# Nanobody Design Against Segregation and Condensation Protein B

The target is segregation and condensation protein B from Campylobacterales.

Target sequence: MNDEEINIMVLLLAISKMENNETLKDVMFQLENAGAFSLKESKKLIKELKNNKLIIDDKLSFSGIQKAKEAEKFFKI

Starting nanobody, numbered sequentially along the chain: EVQLVESGGGLVQPGGSLRLSCAASGFTFPIKNYAWFRQAPGKEREFVAESFSEDETVYGASVVGRFTMSRDDSKNTVYLQMNSLRAEDTAVYYCAAADAENRKNGGGYWGQGTLVTVSS

The two are predicted to dock like this:
């Protein structure tokens, strides 16, 4: 599993934990501040998630939710 | 009140076919995406398919090539055509749906499920 696949899982998991008052931008800043990856990387990955329909209207799709659950299991949390 | 009602489940032999339906009602806004999930006894719920429009559908790896999802937005109804059925397809099948306004927390509305049994 390469770094991009790991970063996609981290991003999906973070999005799945968004509170009602948070935006995708908030999540991207939180990930950069935590040292996970840069804002630039987050923007690239968000574009990929939208292209694959894992995000619709800035929320996870049903398949996005499923992938986030798979990521949660992968990290054993 | 939002309701999703699945139908079409039953007993079928391996290699056979079934067509499931899910009728949605009570949504204030147009439904944007539908999905099918399934849960076999003792197993976790598994993603089967998701429809984003009449022309855009994604499938789980275990069913791709055998199952076809379609939708009729004029009737708020989705279908799952299941071909070449195997014993491992035995499960309760659940329909899910969401509109743009009510997808908070990544959630949607879910039906009660319809049982599909594939057995000799």
């Amino acid at each position: 599993m390469n770094d991009e696949e790991i970063n996609i899982m981290v991003l999906l998991l973070a999005i799945s934990k968004m509170e009602n008052n948070e935006t995708l931008k908030d999540v991207m800043f939180q990930l950069e501040n935590a040292g996970a990856f840069s804002l630039k990387e987050s923007k690239k990955l968000i574009k990929e998630l939208k292209n694959n329909k894992l995000i619709i209207d800035d929320k996870l799709s049903f398949s996005g939710i499923q992938k986030a659950k798979e990521a949660e299991k992968f990290f054993k949390i | 009140e939002v309701q999703l009602v699945e139908s079409g489940g039953g007993l079928v032999q391996p290699g056979g076919s079934l067509r499931l339906s899910c009728a949605a009602s009570g949504f204030t806004f147009p439904i944007k995406n539908y999905a099918w999930f399934r849960q076999a006894p003792g197993k976790e719920r598994e993603f089967v398919a998701e429809s984003f429009s009449e022309d855009e559908t994604v499938y789980g790896a275990s069913v791709v090539g055998r199952f076809t999802m379609s939708r009729d937005d004029s009737k708020n109804t989705v279908y799952l055509q299941m071909n070449s059925l195997r014993a491992e397809d035995t499960a309760v099948y659940y329909c899910a749906a969401a509109d743009a306004e009510n997808r908070k927390n990544g959630g949607g509305y879910w039906g009660q499920g319809t049982l599909v049994t594939v057995s000799s």

All structures and binding effects described here are computed predictions that experiments would have to confirm.

## The CDR loops and target residues 53 to 65

The first variant combines F52D in CDR2 with G107Y in CDR3. In the starting design, our baseline, F52 packs against target K53, I56 and S61, while G107 grazes target I65. The variant is predicted to bind far more weakly, with no reliable pose. Aspartate probably cannot replace a ring against nonpolar I56, although the added tyrosine may also interfere.

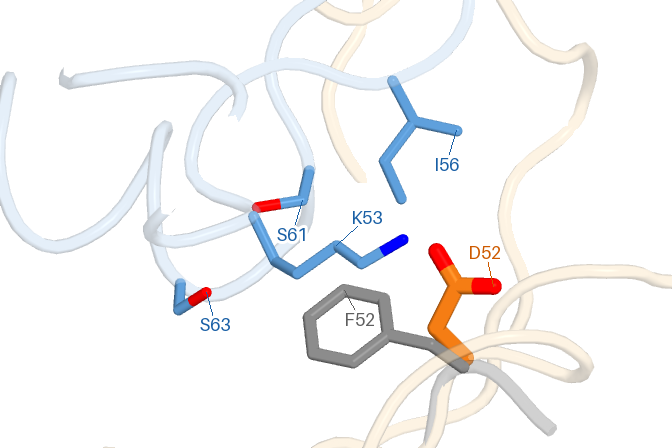
F52D near target K53, I56, S61 and S63, with the old side chain gray, the new one orange and target residues blue. In every panel, a dashed line is a polar contact in that particular model; the description keeps to bonds found in a majority of the models.

Next come Y34F and R103Y. Y34 in CDR1 only brushes target F62, but R103 in CDR3 forms a salt bridge with target D57, hydrogen-bonds to the I56 backbone and packs on I56 and K59. Predicted binding is much weaker. The pose shifts, leaving F34 without steady contact and Y103 against target S16, I65, A68 and K69. Losing the charged anchor may explain the move.

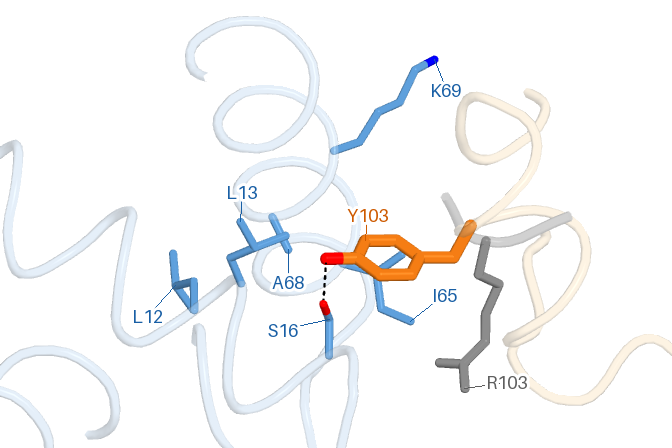
R103Y with target S16, I65, A68 and K69.

R103L and G107F put hydrophobic side chains in place of that arginine and the glycine near target I65. This pair is also predicted to bind far more weakly, and no dependable pose emerges. Leucine cannot make arginine's polar contacts, and phenylalanine may not fit where glycine does.

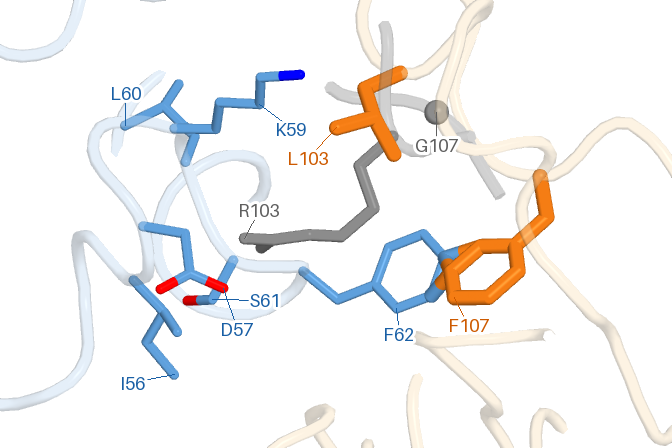
R103L and G107F with target residues I56 to F62.

Y34F is now paired with F52V, shrinking the side chain that lies on target K53, I56 and S61. The model predicts much weaker binding. V52 reaches K53 and I56 but not S61. Binder R103 trades target I56 and its D57 salt bridge for S61, and binder W110 leaves target F62, suggesting a wider loosening.

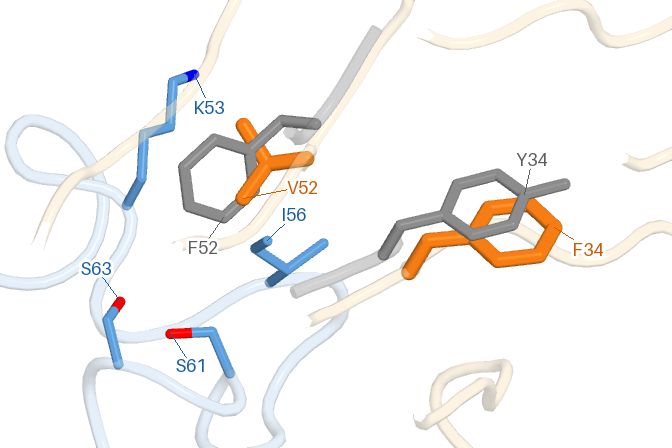
F52V and Y34F with target K53, I56, S61 and S63.

Y34R and A97S alter residues that lightly touch target F62. The result is predicted to bind more weakly. R34 finds no steady partner and S97 remains peripheral, while binder R103 loses target I56 and D57, and W110 again loses F62. The effect seems indirect, perhaps through the way these residues support the loops.

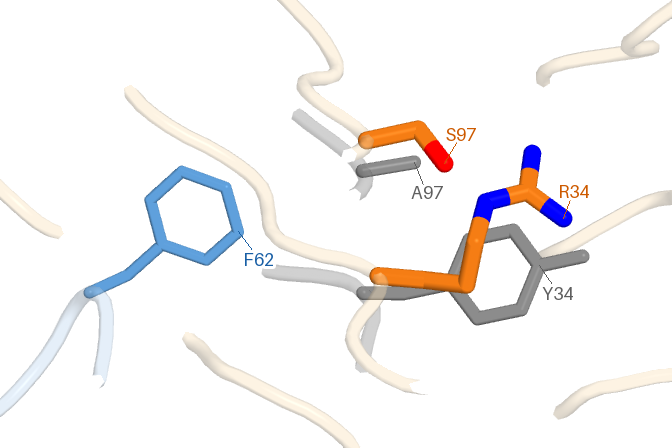
A97S and Y34R with target F62.

## CDR3 and the surrounding loops

A98Q and K104P both lie in CDR3, where A98 packs on target F62 and K104 has no stable contact. This variant is predicted to bind more tightly and becomes the baseline. Q98 packs on target S61 and F62 and hydrogen-bonds to the L60 backbone, while P104 rests on target M18. Binder A100 and N105 gain contacts with target K59 and S16, respectively, although R103, N33 and F47 give some up. Glutamine's polar reach and proline's rigidity could both help seat the loop.

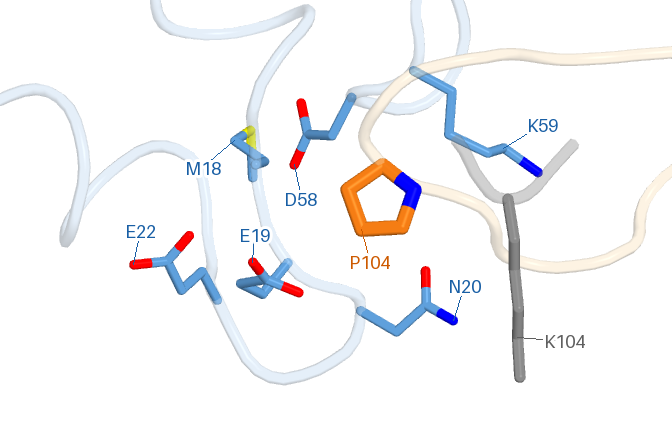
K104P with target M18, E19, N20 and K59.

E101S and R103G trim side chains that now only skim the target, E101 at K59 and R103 at N20 and K59. Predicted binding is essentially unchanged, so the baseline stays. S101 has no steady contact, G103 remains marginal, and the backbone hydrogen bond to target K59 passes from binder A100 to D99. The arginine appears dispensable in this arrangement of CDR3.

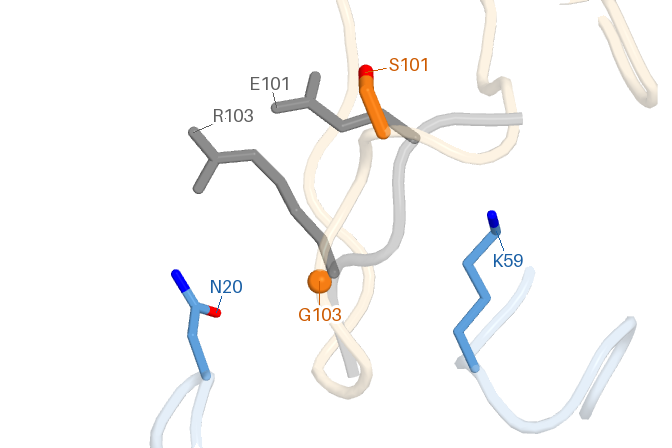
R103G and E101S with target N20 and K59.

F52M replaces the ring on target K53 and I56, and G106L enlarges a glycine at the edge of target L60 and I65. Together they are predicted to bind far more weakly. M52 keeps only K53 and L106 makes no lasting contact. Binder N33 picks up target I56 and F62, but A100 loses its bond to K59. Flexible methionine may cover this patch less well than a ring, or leucine may distort CDR3.

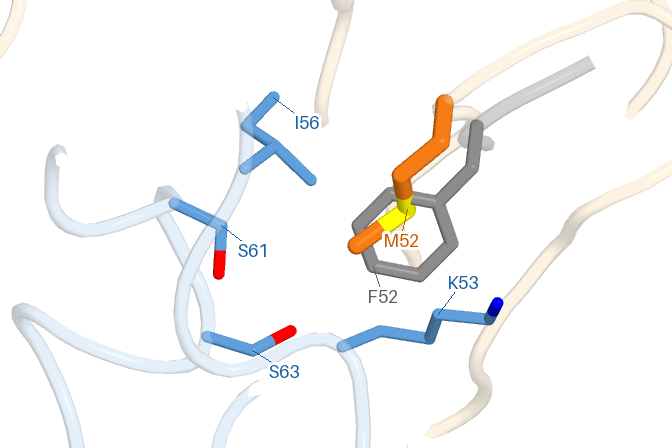
F52M with target K53, I56, S61 and S63.

I31S changes a CDR1 residue with no regular target contact, and R103P changes one that grazes target N20 and K59. Tighter binding is predicted, and both mutations join the baseline. Neither residue gains contacts. Binder N33 now packs on target I56 and D99 takes over the K59 backbone bond, while the salt bridges from binder K32 to target D57 and binder E44 to target K73 disappear. These contacts do not readily explain the gain, though proline may stiffen CDR3 usefully.

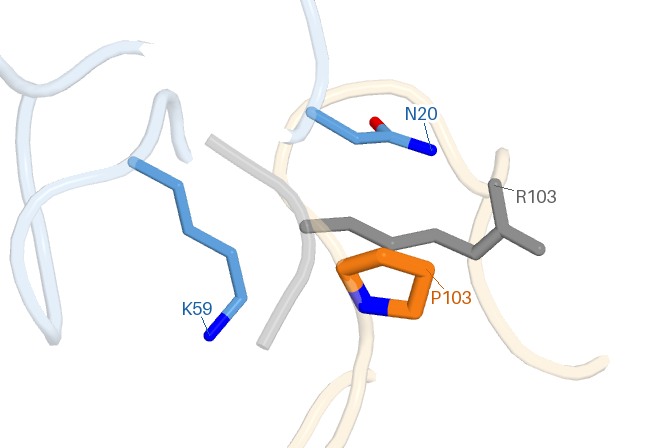
R103P with target N20 and K59.

## Around target I56 and F62

N33R and F52D place charges at positions that both pack on target I56, with F52 also touching K53. The variant is predicted to bind much more weakly and has no convincing pose. Surrounding an isoleucine with charged groups is probably costly.

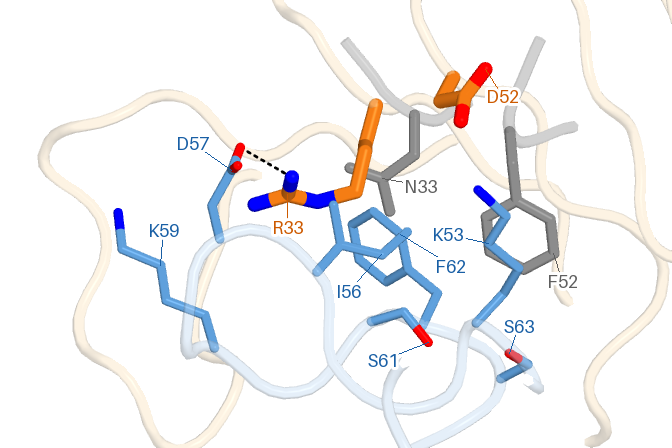
N33R and F52D with target K53, I56, D57 and F62.

Q98A and P104K restore the original residues where Q98 engages target L60, S61 and F62 and P104 touches target M18. Predicted binding falls sharply, and the model cannot place the binder with confidence. This supports the value of the pair without separating their contributions.

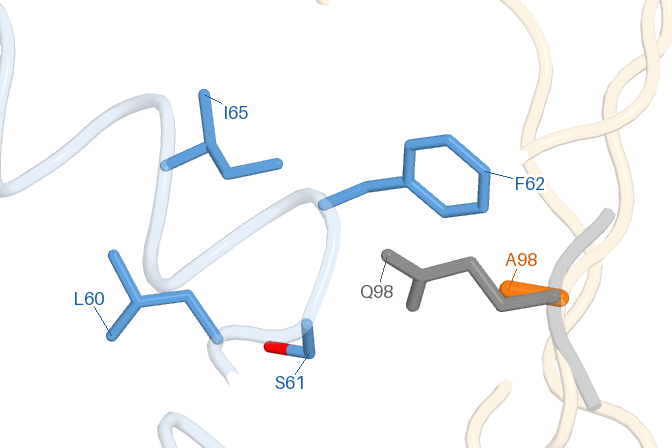
Q98A with target L60, S61, F62 and I65.

F52V and P104L replace the ring on target K53 and I56 and the proline on target M18. Far weaker binding is predicted. V52 retains only I56, and L104 leaves M18 to brush L60. Despite gains elsewhere, binder Q98 loses target S61 and D99 loses its bond to K59. Hydrophobicity alone seems insufficient, and side-chain shape probably matters.

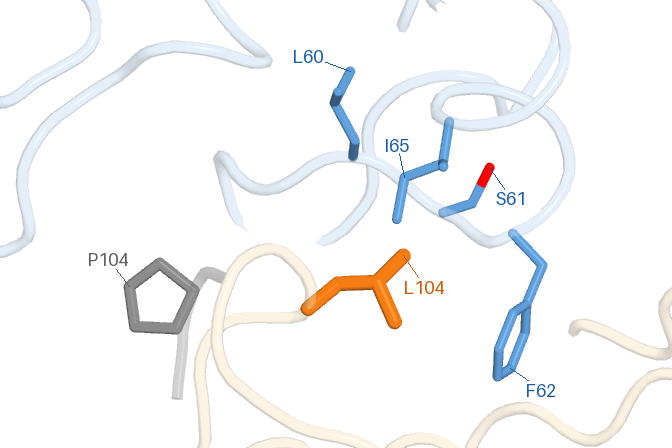
P104L with target L60, S61, F62 and I65.

A35I and A97S change alanines near target F62, which A35 packs against and A97 hardly reaches. This combination is predicted to bind far more weakly, with no settled pose. Branched isoleucine may fill space that F62 needs, although A97S could contribute.

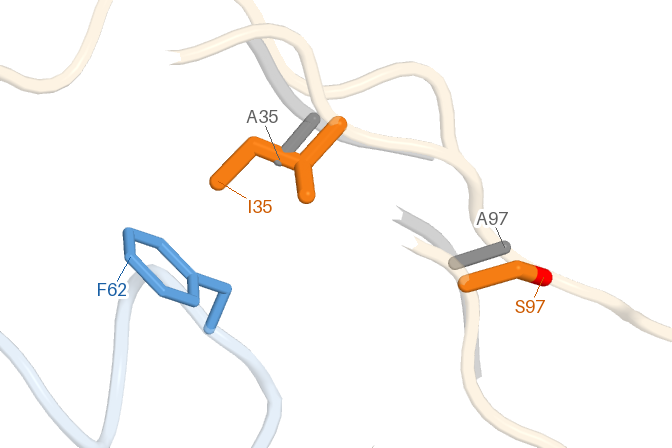
A35I and A97S with target F62.

F52D and E56D both affect target K53. Binder F52 packs on it and on I56, while binder E56 packs on it and forms a salt bridge. The prediction is much weaker binding. D52 makes its own salt bridge to K53 but abandons I56, and the shorter D56 scarcely reaches K53. The new ion pair apparently does not repay the lost contacts.

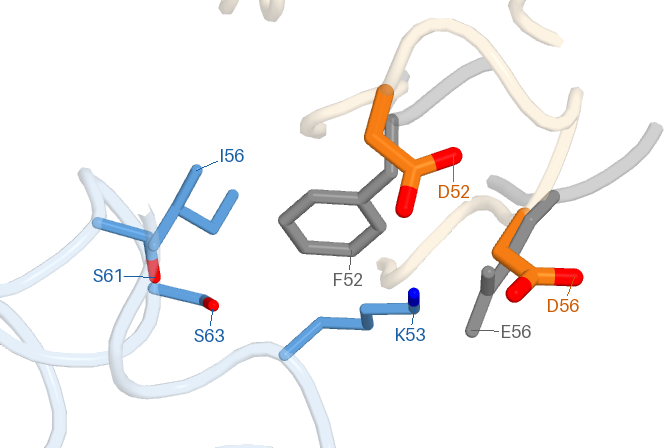
F52D and E56D with target K53, I56, S61 and S63.

A96F and A100W put aromatic rings on CDR3, where A96 packs on target F62 and A100 skims target D57 and K59. The variant is predicted to bind far more weakly and yields no trustworthy pose. Crowding is a likely cause, especially at position 96, where even alanine reaches F62.

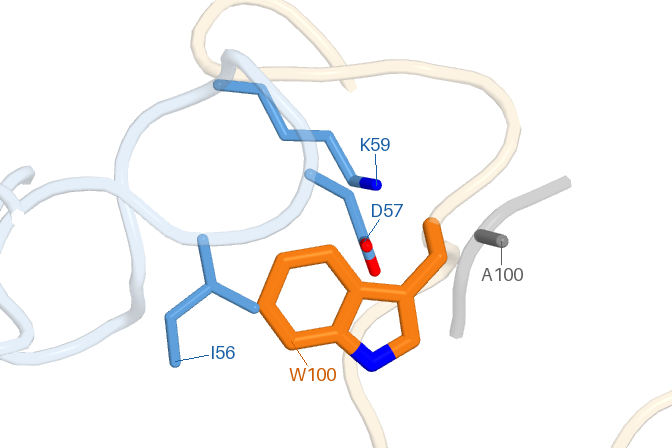
A100W with target I56, D57 and K59.

## Salt bridges and the target backbone

E56D shortens the binder's acidic partner for target K53, and Q98M removes the amide that bonds to the target L60 backbone. Binding is predicted to be much weaker. D56 keeps its salt bridge and M98 still packs on target S61 and F62, but the L60 hydrogen bond is gone, as is binder N33's contact with target I56. Since salt bridges return elsewhere, the missing hydrogen bond is a plausible cause, though it is not tested alone.

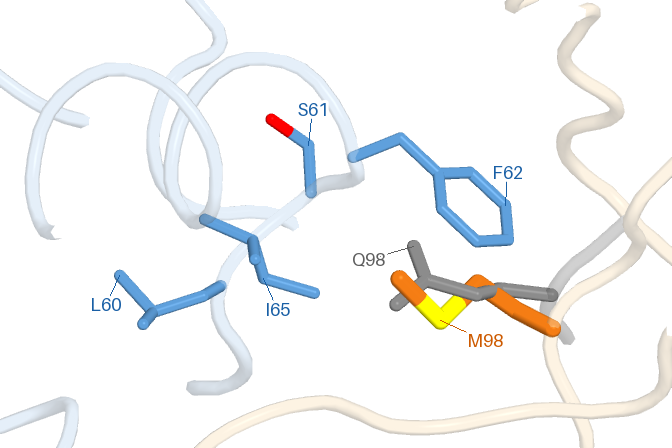
Q98M with target L60, S61, F62 and I65.

A35S adds a hydroxyl beside target F62, and N102Y replaces a residue whose backbone hydrogen-bonds to target K59. The pair is predicted to bind far more weakly. S35 still packs on F62, while Y102 turns to target N20, packing on it and bonding to its backbone. Both binder 102 and D99 lose their K59 bonds, suggesting that CDR3 is drawn out of position.

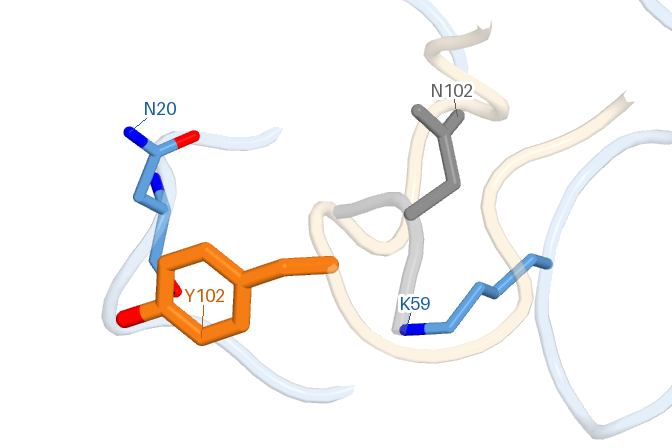
N102Y with target N20 and K59.

T57Q changes a CDR2 residue without steady target contact, and D99R reverses the charge of a residue whose backbone bonds to target K59. This variant is predicted to bind more tightly and is adopted as the baseline. Q57 still lacks a partner, and R99 keeps the backbone bond. Binder K32 now packs on target I56 and D57 and regains its D57 salt bridge, while binder E56 loses packing on K53. The benefit looks indirect, perhaps from a more favorable charge near acidic target D57.

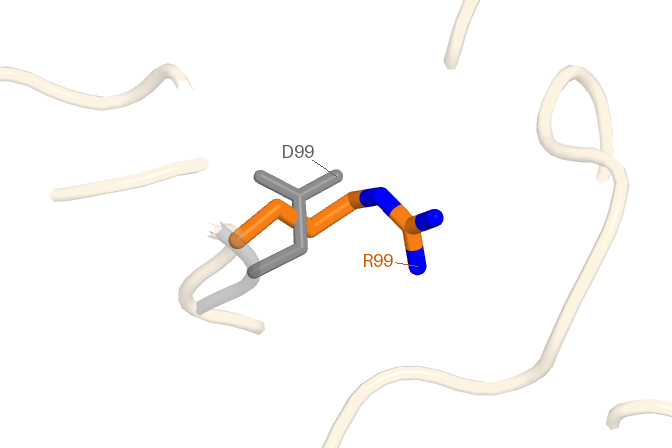
Close-up of binder mutation D99R.

K32N removes the lysine that packs on target I56 and pairs with D57, while P103K replaces the proline near target N20 and K59. Much weaker binding is predicted. N32 offers only a hydrogen bond to D57. K103 engages target N20 and P104 bonds to the L60 backbone, but binder N102 and N105 lose their bonds to target K59 and I15. Both the lost ion pair and a rearranged CDR3 may contribute.

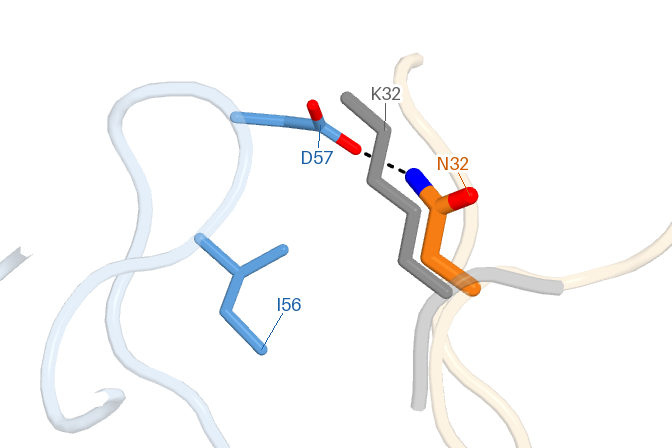
K32N with target I56 and D57.

## What the target asks of a binder

The best design carries I31S, T57Q, A98Q, D99R, R103P and K104P. It has a confidently modelled interface and is predicted to bind far more tightly than the starting nanobody.

Final sequence: EVQLVESGGGLVQPGGSLRLSCAASGFTFPSKNYAWFRQAPGKEREFVAESFSEDEQVYGASVVGRFTMSRDDSKNTVYLQMNSLRAEDTAVYYCAAQRAENPPNGGGYWGQGTLVTVSS

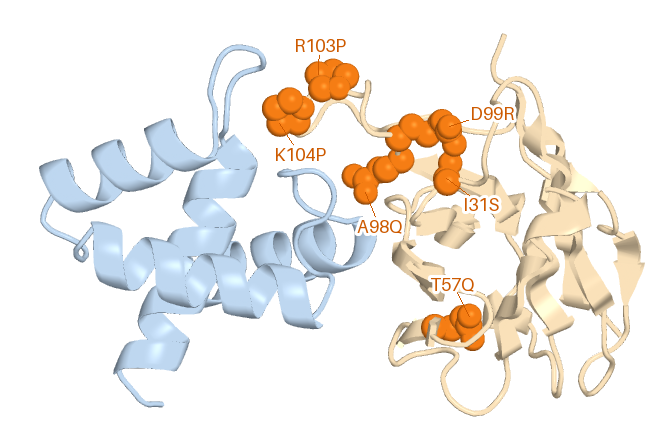
The final complex, with the target pale blue, the binder pale orange and mutated side chains as orange spheres.

Because the mutations come in pairs, individual preferences are inferences. The predictions favor enclosing target F62 with small binder residues, A35 and A96, and aromatic framework residues F37 and F47, while binder E50 hydrogen-bonds to target F62 and S63. Beside this site, they favor phenylalanine at binder position 52 over target K53 and I56, flanked by complementary charges: binder K32 for target D57 and binder E56 for target K53.

In CDR3, they favor glutamine at 98 to reach the target L60 backbone, backbone bonds from R99 and N102 to target K59, and prolines at 103 and 104. P104 rests on target M18, and N105 bonds to the backbone of target I15, S16 and M18.

They disfavor aspartate, valine or methionine at binder position 52, added bulk at 35, 96, 106 or 107, and changes that trade CDR3's hold on target K59 for contact with N20.